# Antibody mutations at a Staphylococcaceae globin interface

The target is a globin from Staphylococcaceae, or possibly one domain of it: MTSPYEAIGQEKLYAVIDRFYDYVKADDRINHLFPAELNETARKQKQFLTQFLGGPSLYTEEHGHPMLRMRHLPFQITPAARDAWLENMHRALDDFEIDEPVKNYIFERLSLTATHMVNTE

The starting antibody Fv, numbered sequentially along each chain, is: VH: QVQLVQSGAEVKKPGASVKVSCKASGYTSTSDTDNWVRQAPGQGLEWMGEINLYLNTKYYDEKFQGRVTMTRDTSISTAYMELSRLRSDDTAVYYCARGDYSYSDYLEYWGQGTTVTVSS VL: DIQMTQSPSFLSASVGDRVTITCRASQSIGNYLAWYQQKPEKAPKRLIYKASNLDSGVPSRFSGSGSGTEFTLTISSLQPEDFATYYCQQTVGMPWTFGQGTKLEIK

Structure prediction before any mutation:
């Protein structure tokens, strides 16, 4: 069985993530939730999404358990922030040649995860 | 409706291992987490660990590190918890519980419990 | 570890009473708290998730409130079938710790 990670491939996944953070940097709706310099953020996201999509456990090996709720608790994550995050991720996914079923699967899983992180109305 | 059915009661000697199974039936679930919780006689609930198939992670409480292994066979929708080097204070009812990551790791479904008695 | 402390540990009340059980976390857990009911020799049953959301099929006399470090479970008009032990649990920082429990007896 091919994991979503195997289907998209490392090179393309990393390119999507880099493009995503270019969009986030320019998006005043959400950029206040991120550090001014996004290099380390992007590196961690590459590790996390690799693992999340069925690739090697890169995030856990370096950083331990993701504990996403604890990590997001200090921030006000509104439905509007979630929607902006997802919009930028969708744009980034659309910028690359990705098989539609694979792209849709990845986006749906990220949508569920982002919705879980909402902690503020 | 989801039902979690656990394997039957076990009596073990100190130093042995026990493997408890937990099979989901009646509904194909998007359940992505398996949790194991135990309850010693007359005591409260003690969380043991989690497998999260959504995040592809495992976490065991430090109290059980090195003695517990948790797995899920997705082809038969069955979770397993194995506890080794048993001692008398491991006597408890062991519950499996499943959460759905999309609604949090809150333990929505619980098995009926498996009594494990450890005596010399 | 995040410690969860329930109070009271034991509560005796009459049918029709309003009952409040509290749960205090050793650090902020946002609203990531669940309440469970457990009757003798039965598995726990989830009542409330995310501090205030009532589970399907749970009577409306149950309600939850709080955020941060202090949470309450309220039973607005106690019924005979509410005799049970109640547990809170946080799900923000592993291990997912439970409170020690509150045993509710009906007078």
């Amino acid at each position: 069985m091919t994991s979503p990670y195997e289907a998209i491939g490392q090179e393309k996944l990393y390119a999507v993530i880099d493009r995503f953070y270019d969009y986030v940097k320019a998006d005043d709706r959400i950029n206040h939730l991120f550090p001014a310099e996004l290099n380390e953020t992007a590196r961690k996201q590459k590790q996390f999404l690799t693992q999340f999509l069925g690739g090697p456990s890169l995030y856990t090996e370096e950083h331990g358990h993701p504990m996403l709720r604890m990590r997001h608790l200090p921030f006000q994550i509104t439905p509007a922030a979630r929607d902006a995050w997802l919009e930028n991720m969708h744009r980034a996914l659309d910028d690359f040649e990705i098989d539609e079923p694979v792209k849709n699967y990845i986006f749906e899983r990220l949508s569920l995860t982002a919705t879980h992180m909402v902690n503020t109305e | 409706q989801v039902q979690l059915v656990q394997s039957g009661a076990e009596v073990k000697k100190p130093g042995a291992s026990v493997k408890v199974s937990c099979k989901a039936s009646g509904y194909t679930s998007t359940s992505d987490t398996d949790n194991w919780v135990r309850q010693a006689p007359g005591q409260g609930l003690e969380w043991m660990g989690e497998i999260n198939l959504y995040l592809n992670t495992k976490y065991y409480d430090e109290k059980f590190q090195g003695r517990v292994t948790m797995t899920r066979d997705t082809s038969i929708s069955t979770a397993y918890m194995e506890l080794s080097r048993l001692r008398s204070d491991d006597t408890a009812v062991y519950y499996c519980a499943r959460g759905d990551y999309s609604y949090s790791d809150y333990l929505e479904y619980w098995g009926q419990g498996t009594t494990v008695t450890v005596s010399s | 570890d995040i410690q969860m402390t329930q109070s009271p540990s034991f509560l005796s009340a009459s049918v029709g009473d309003r009952v409040t059980i509290t749960c205090r976390a050793s650090q902020s857990i946002g609203n990531y708290l669940a309440w469970y009911q457990q009757k003798p020799e039965k598995a726990p049953k989830r009542l409330i998730y995310k501090a205030s959301n009532l589970d399907s099929g749970v009577p409306s006399r149950f309600s939850g409130s709080g955020s941060g470090t202090e949470f309450t479970l309220t039973i607005s008009s106690l019924q005979p079938e509410d005799f049970a032990t109640y547990y809170c649990q946080q799900t923000v920082g592993m291990p997912w710790t439970f409170g020690q429990g509150t045993k509710l007896e009906i007078k």

All structures and binding effects here come from a computer model's assessment of the interface, and none has been measured.

## The light chain loops and CDR-H3

What does light S28W/V92K, spanning CDR-L1 and CDR-L3, do to the starting design?

Predicted binding is much weaker. Originally, light S28 grazes target L73, and light V92 rests against target R69 and M70. The mutant cannot be placed reliably, so its contacts are unknown. Lysine may repel the arginine, or tryptophan may be too bulky, but neither mutation is tested alone.

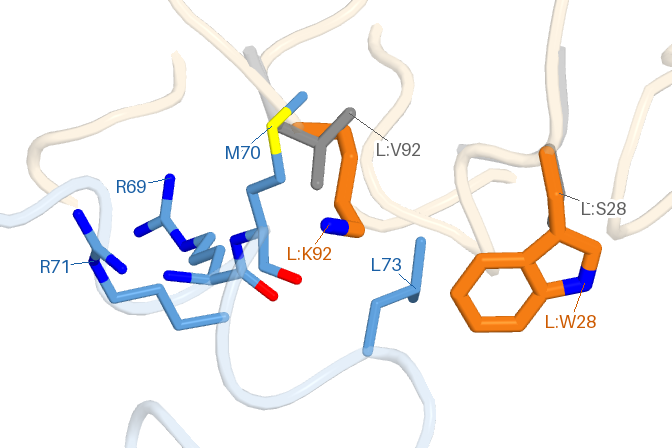
Light S28W/V92K is overlaid on the earlier pose near target R69, M70 and L73, with old side chains gray, new ones orange and target residues blue. Throughout, dashed lines are the polar contacts of just the one model drawn; only those that persist from model to model count as bonds in the text.

How does light Y32D, in CDR-L1, compare with the start?

It is predicted to stabilize the complex greatly and becomes the best design so far. The tyrosine lies against target R69 and L73, whereas the aspartate forms a salt bridge with R69. That arginine gives up its bonds to heavy D105 and light T91 and gains a hydrogen bond from light N31. Heavy Y106 also bonds to target H116, and light I2 meets target M70. Placing a negative charge here, beside the arginine, probably drives the gain.

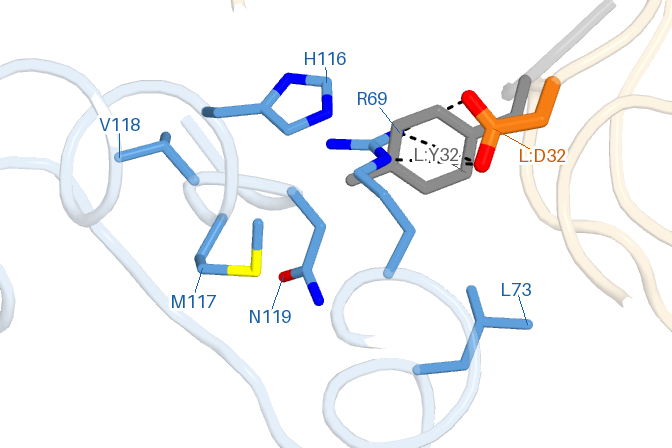
Light Y32D is shown with target R69, L73 and H116.

With light D32 carried forward, what follows from heavy Y103I in CDR-H3?

Predicted binding is about the same, so the tyrosine stays. It only brushes target L112, and isoleucine only brushes target H116, suggesting a peripheral position. Elsewhere, heavy N56 gains a backbone hydrogen bond to target Q51, while heavy Y106 loses its bond to target H116.

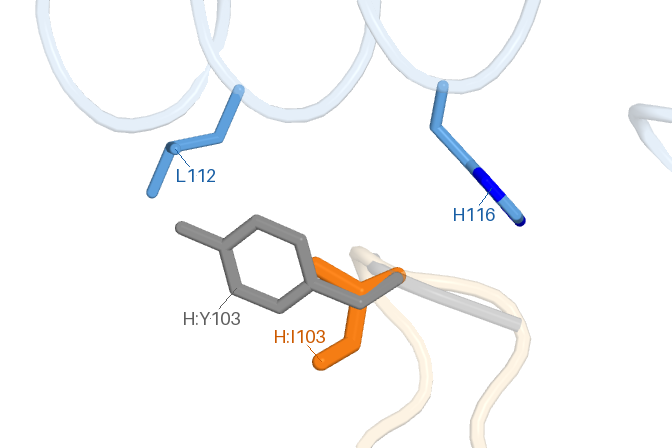
Heavy Y103I is shown beside target L112 and H116.

What happens when heavy S104G, in CDR-H3, is paired with light D32Y?

The pair is predicted to destabilize the complex and is dropped. Heavy position 104 makes little contact with either residue in place. The restored light tyrosine lies against target R69 but cannot form the salt bridge, and the hydrogen bonds from light N31 and heavy Y106 disappear. New contacts from heavy Y54, N56 and Y59 apparently fail to compensate.

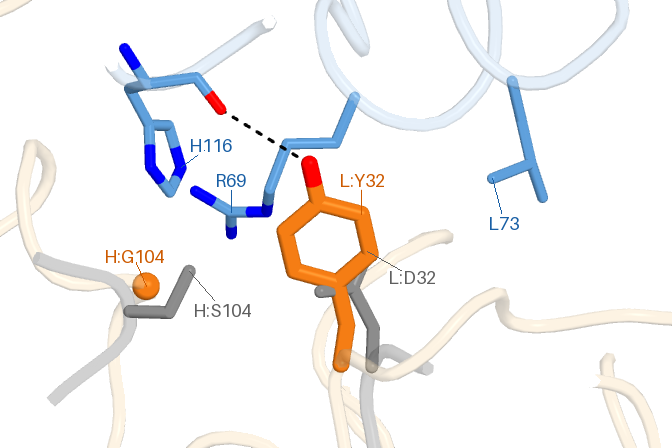
Heavy S104G and light D32Y appear with target R69, L73 and H116.

How does the complex respond to light G30Y in CDR-L1?

Predicted binding becomes much weaker. Glycine scarcely reaches target L73, while tyrosine presses against L73 and N119. Heavy Y59 gains contact with target M67, and light N31 loses its bond to target R69. These contacts do not explain so large a loss, though the loop may need glycine's backbone freedom.

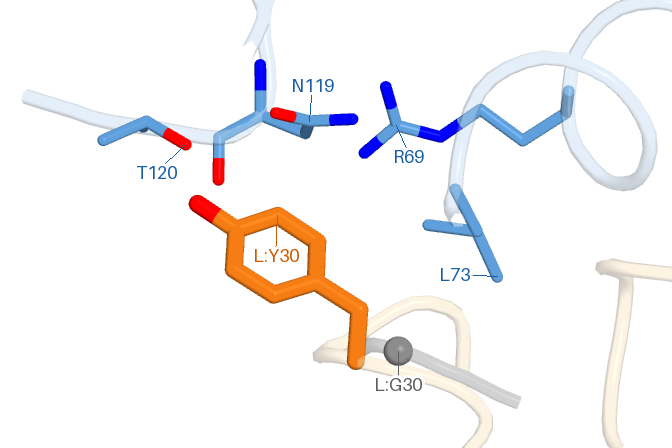
Light G30Y is drawn with target R69, L73 and N119.

What does heavy S104G do alone?

This mutation is predicted to stabilize the complex and joins the best design so far. Serine and glycine both merely skim target H116, but heavy N56 gains a backbone hydrogen bond to target Q51. Glycine may let CDR-H3 settle more comfortably. The result also points to light D32Y as the harmful half of the earlier pair.

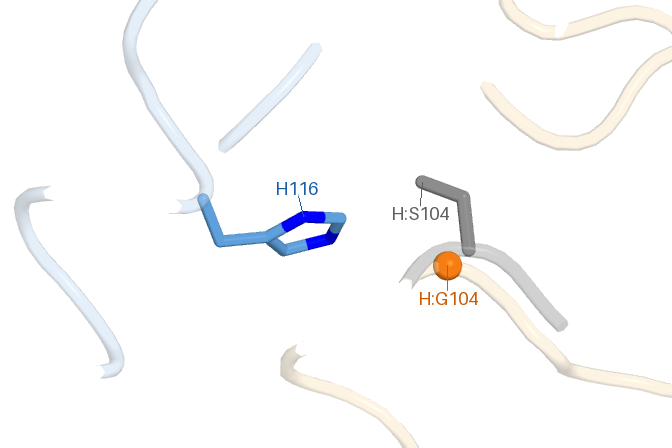
Heavy S104G is shown next to target H116.

## The heavy chain tyrosines

What is the effect of heavy Y54H/Y106G, across CDR-H2 and CDR-H3?

The mutant is predicted to destabilize the complex severely. Heavy H54 keeps the tyrosine's packing against target F52 and R109 and a hydrogen bond to T113, but loses the bonds to the backbone of R109 and T113. Heavy G106 gives up the bond to target H116. Heavy Y101 and light N31 lose hydrogen bonds too, and light K50 now sits near the like charge of target R69. Either mutation could be responsible.

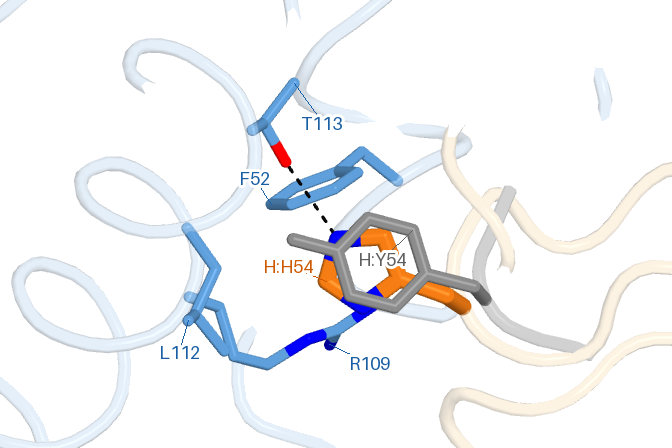
Heavy Y54H appears among target F52, R109, L112 and T113.

## The light chain around target R69 and L73

How does light S28L/V92L, in CDR-L1 and CDR-L3, fare?

Predicted binding is stronger, and both leucines are carried forward. Their partners are unchanged: light L28 grazes target L73, and light L92 lies against target R69 and M70. Leucine may fill the space beside the methionine better than valine does, but the contacts do not show which mutation matters.

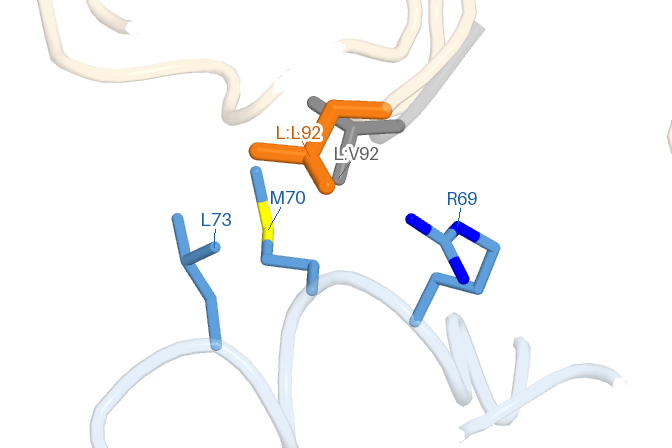
Light V92L is drawn with target R69, M70 and L73.

What does light D32Y do as a single mutation in this design?

It makes predicted binding much weaker. Both side chains lean on target R69, but only aspartate pairs with its charge. Light N31 and heavy Y106 again lose their hydrogen bonds, while heavy Y101 and light T91 pick up contacts with the arginine. Every comparison at this position favors aspartate, which supports the salt bridge as the reason.

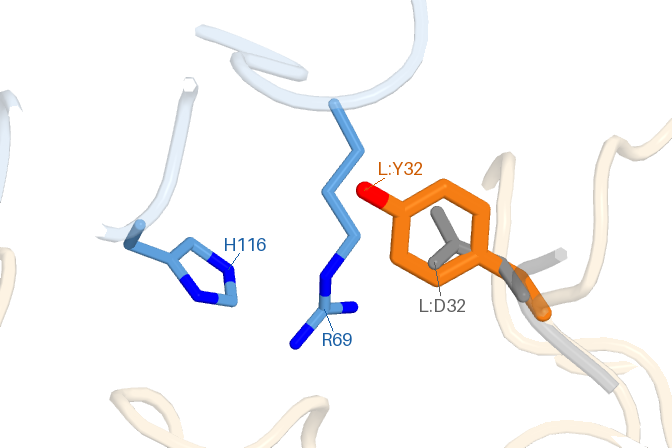
Light D32Y is shown with target R69 and H116.

What comes of light L28I in CDR-L1?

Predicted binding hardly moves, and leucine is retained. Both isomers make only glancing contact with target L73, so the position of the branch seems unimportant.

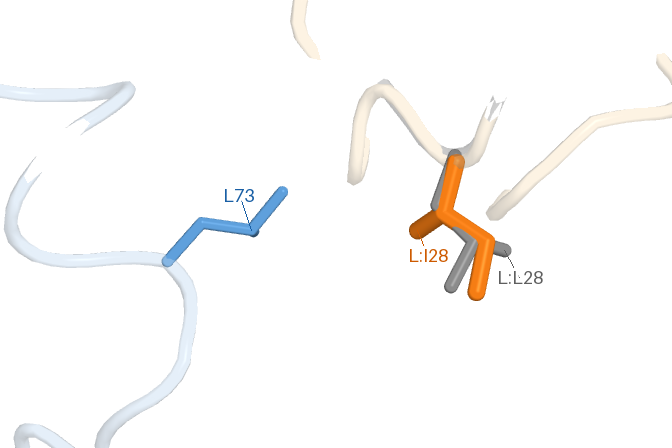
Light L28I appears beside target L73.

## CDR-H3 and the neighboring light chain loops

How does heavy Y101F/Y106L, within CDR-H3, affect the complex?

It is predicted to destabilize the complex strongly. Heavy F101 still rests on target H116 but loses the backbone hydrogen bond to it, and heavy L106 makes no lasting contact where tyrosine bonded to that histidine. Heavy S102 and light N31 also lose bonds, and light K50 approaches target R69. The lost backbone bonds suggest that the loop shifts, through either mutation or both.

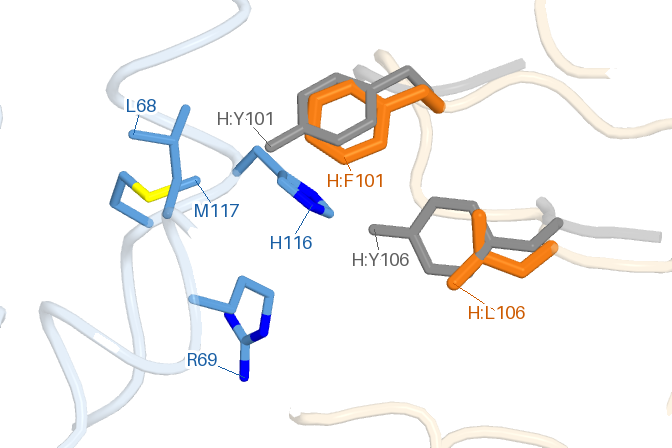
Heavy Y101F/Y106L is shown with target L68, R69, H116 and M117.

What about heavy Y106F by itself?

Predicted binding is weaker. Phenylalanine keeps the ring but lacks the hydroxyl, and the hydrogen bond to target H116 gives way to a faint touch. With no other contacts changing, that hydroxyl is the likely source of tyrosine's advantage.

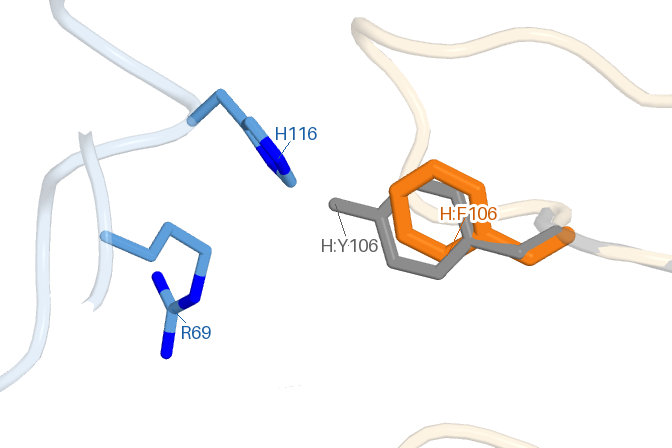
Heavy Y106F is drawn near target R69 and H116.

What results from combining heavy Y101E in CDR-H3 with light G93F in CDR-L3?

Much weaker binding is predicted. Heavy Y101 holds target H116, whereas the glutamate touches and hydrogen bonds to target H65. Light G93 skims target M67 and M70, whereas the phenylalanine meets target H63 and G64. Heavy Y54, N56 and S102 lose hydrogen bonds as well. Such different partners suggest that the whole antibody has moved, and neither mutation can be singled out.

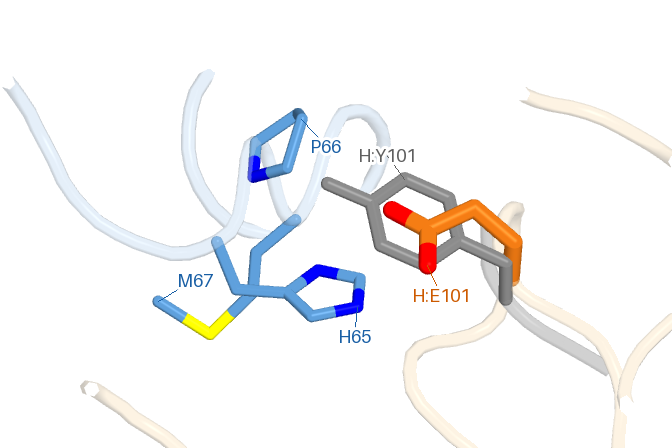
Heavy Y101E is shown with target H65, P66 and M67, with the old binder overlaid on the new pose.

How does light L28V, in CDR-L1, compare with the best design so far?

The predicted stability of the complex is essentially unchanged, and leucine stays. Valine, like leucine and isoleucine, only brushes target L73, as expected of a position on the rim.

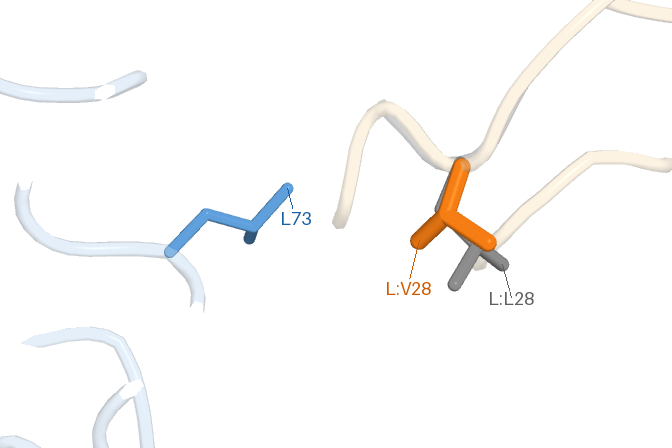
Light L28V is drawn next to target L73.

What does heavy Y101T do in CDR-H3?

This mutation is predicted to destabilize the complex greatly. Tyrosine lies against target H116 and makes a backbone hydrogen bond to it, while threonine hardly reaches it. The large ring probably both supplies packing and positions the backbone, which a small side chain cannot do even with a hydroxyl.

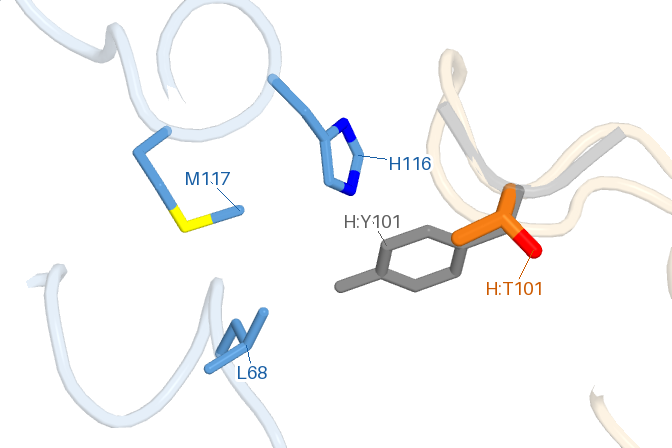
Heavy Y101T appears with target L68, H116 and M117.

What is the effect of light N31Q in CDR-L1?

Predicted binding stays about level, and asparagine is kept. Its hydrogen bond to target R69 is lost, and the longer glutamine finds no stable partner. The bond therefore seems dispensable, so its loss alone is unlikely to explain the weaker mutants above.

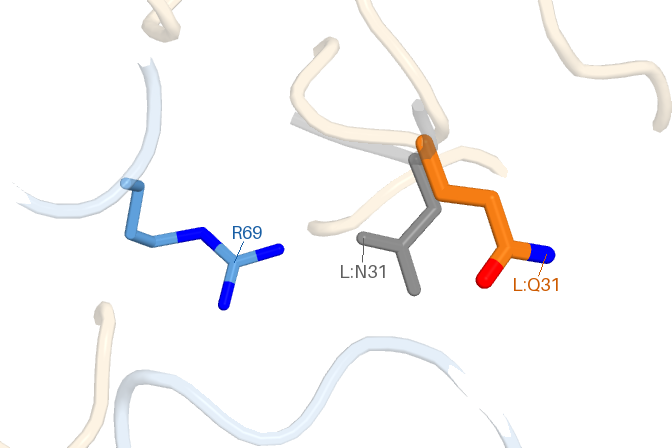
Light N31Q is shown beside target R69.

## The whole interface

The best design overall carries heavy S104G and light S28L/Y32D/V92L. Its predicted binding is much stronger than that of the start, and its interface is modelled with confidence.

Its sequence is: VH: QVQLVQSGAEVKKPGASVKVSCKASGYTSTSDTDNWVRQAPGQGLEWMGEINLYLNTKYYDEKFQGRVTMTRDTSISTAYMELSRLRSDDTAVYYCARGDYSYGDYLEYWGQGTTVTVSS VL: DIQMTQSPSFLSASVGDRVTITCRASQLIGNDLAWYQQKPEKAPKRLIYKASNLDSGVPSRFSGSGSGTEFTLTISSLQPEDFATYYCQQTLGMPWTFGQGTKLEIK

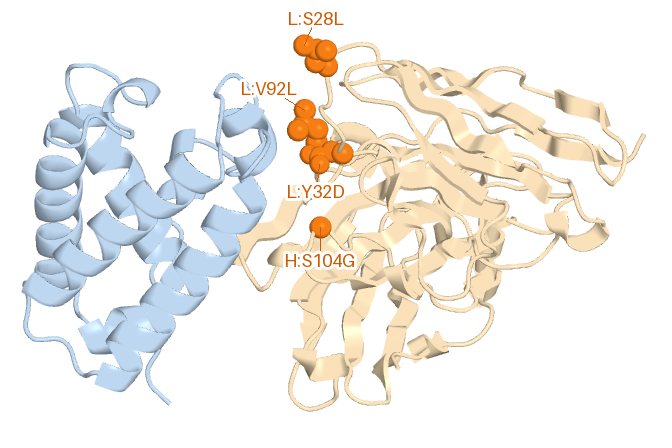
The final complex shows the target in pale blue and the binder in pale orange, with side chains that differ from the start as orange spheres.

The predictions favor a binder that engages both target R69 and target H116. The arginine is best served by the negative charge of light D32, with an aliphatic residue such as light L92 against it and target M70. The histidine favors tyrosines at heavy 101 and 106, the first apparently for its ring and the second for its hydroxyl, supported by the backbone of heavy S102. In CDR-H2, heavy Y54 and L55 cover target F52, with L55 also on F48 and Y54 bonding to R109 and T113. Heavy N56 bonds to target Q51 and F52, while heavy T57, heavy Y59 and light M94 gather around target H65, though none of these CDR-H2 residues or light M94 is tested alone.

Glycine is favored at heavy 104 and light 30, while heavy 103, light 28 and light 31 tolerate the single substitutions tried. The predictions argue against tyrosine at light 30 or 32, and against trimming the heavy tyrosines that hold target H116. Mutants containing light W28, K92 or F93, or heavy H54, also have much weaker predicted binding, although each of those residues appears only alongside another mutation.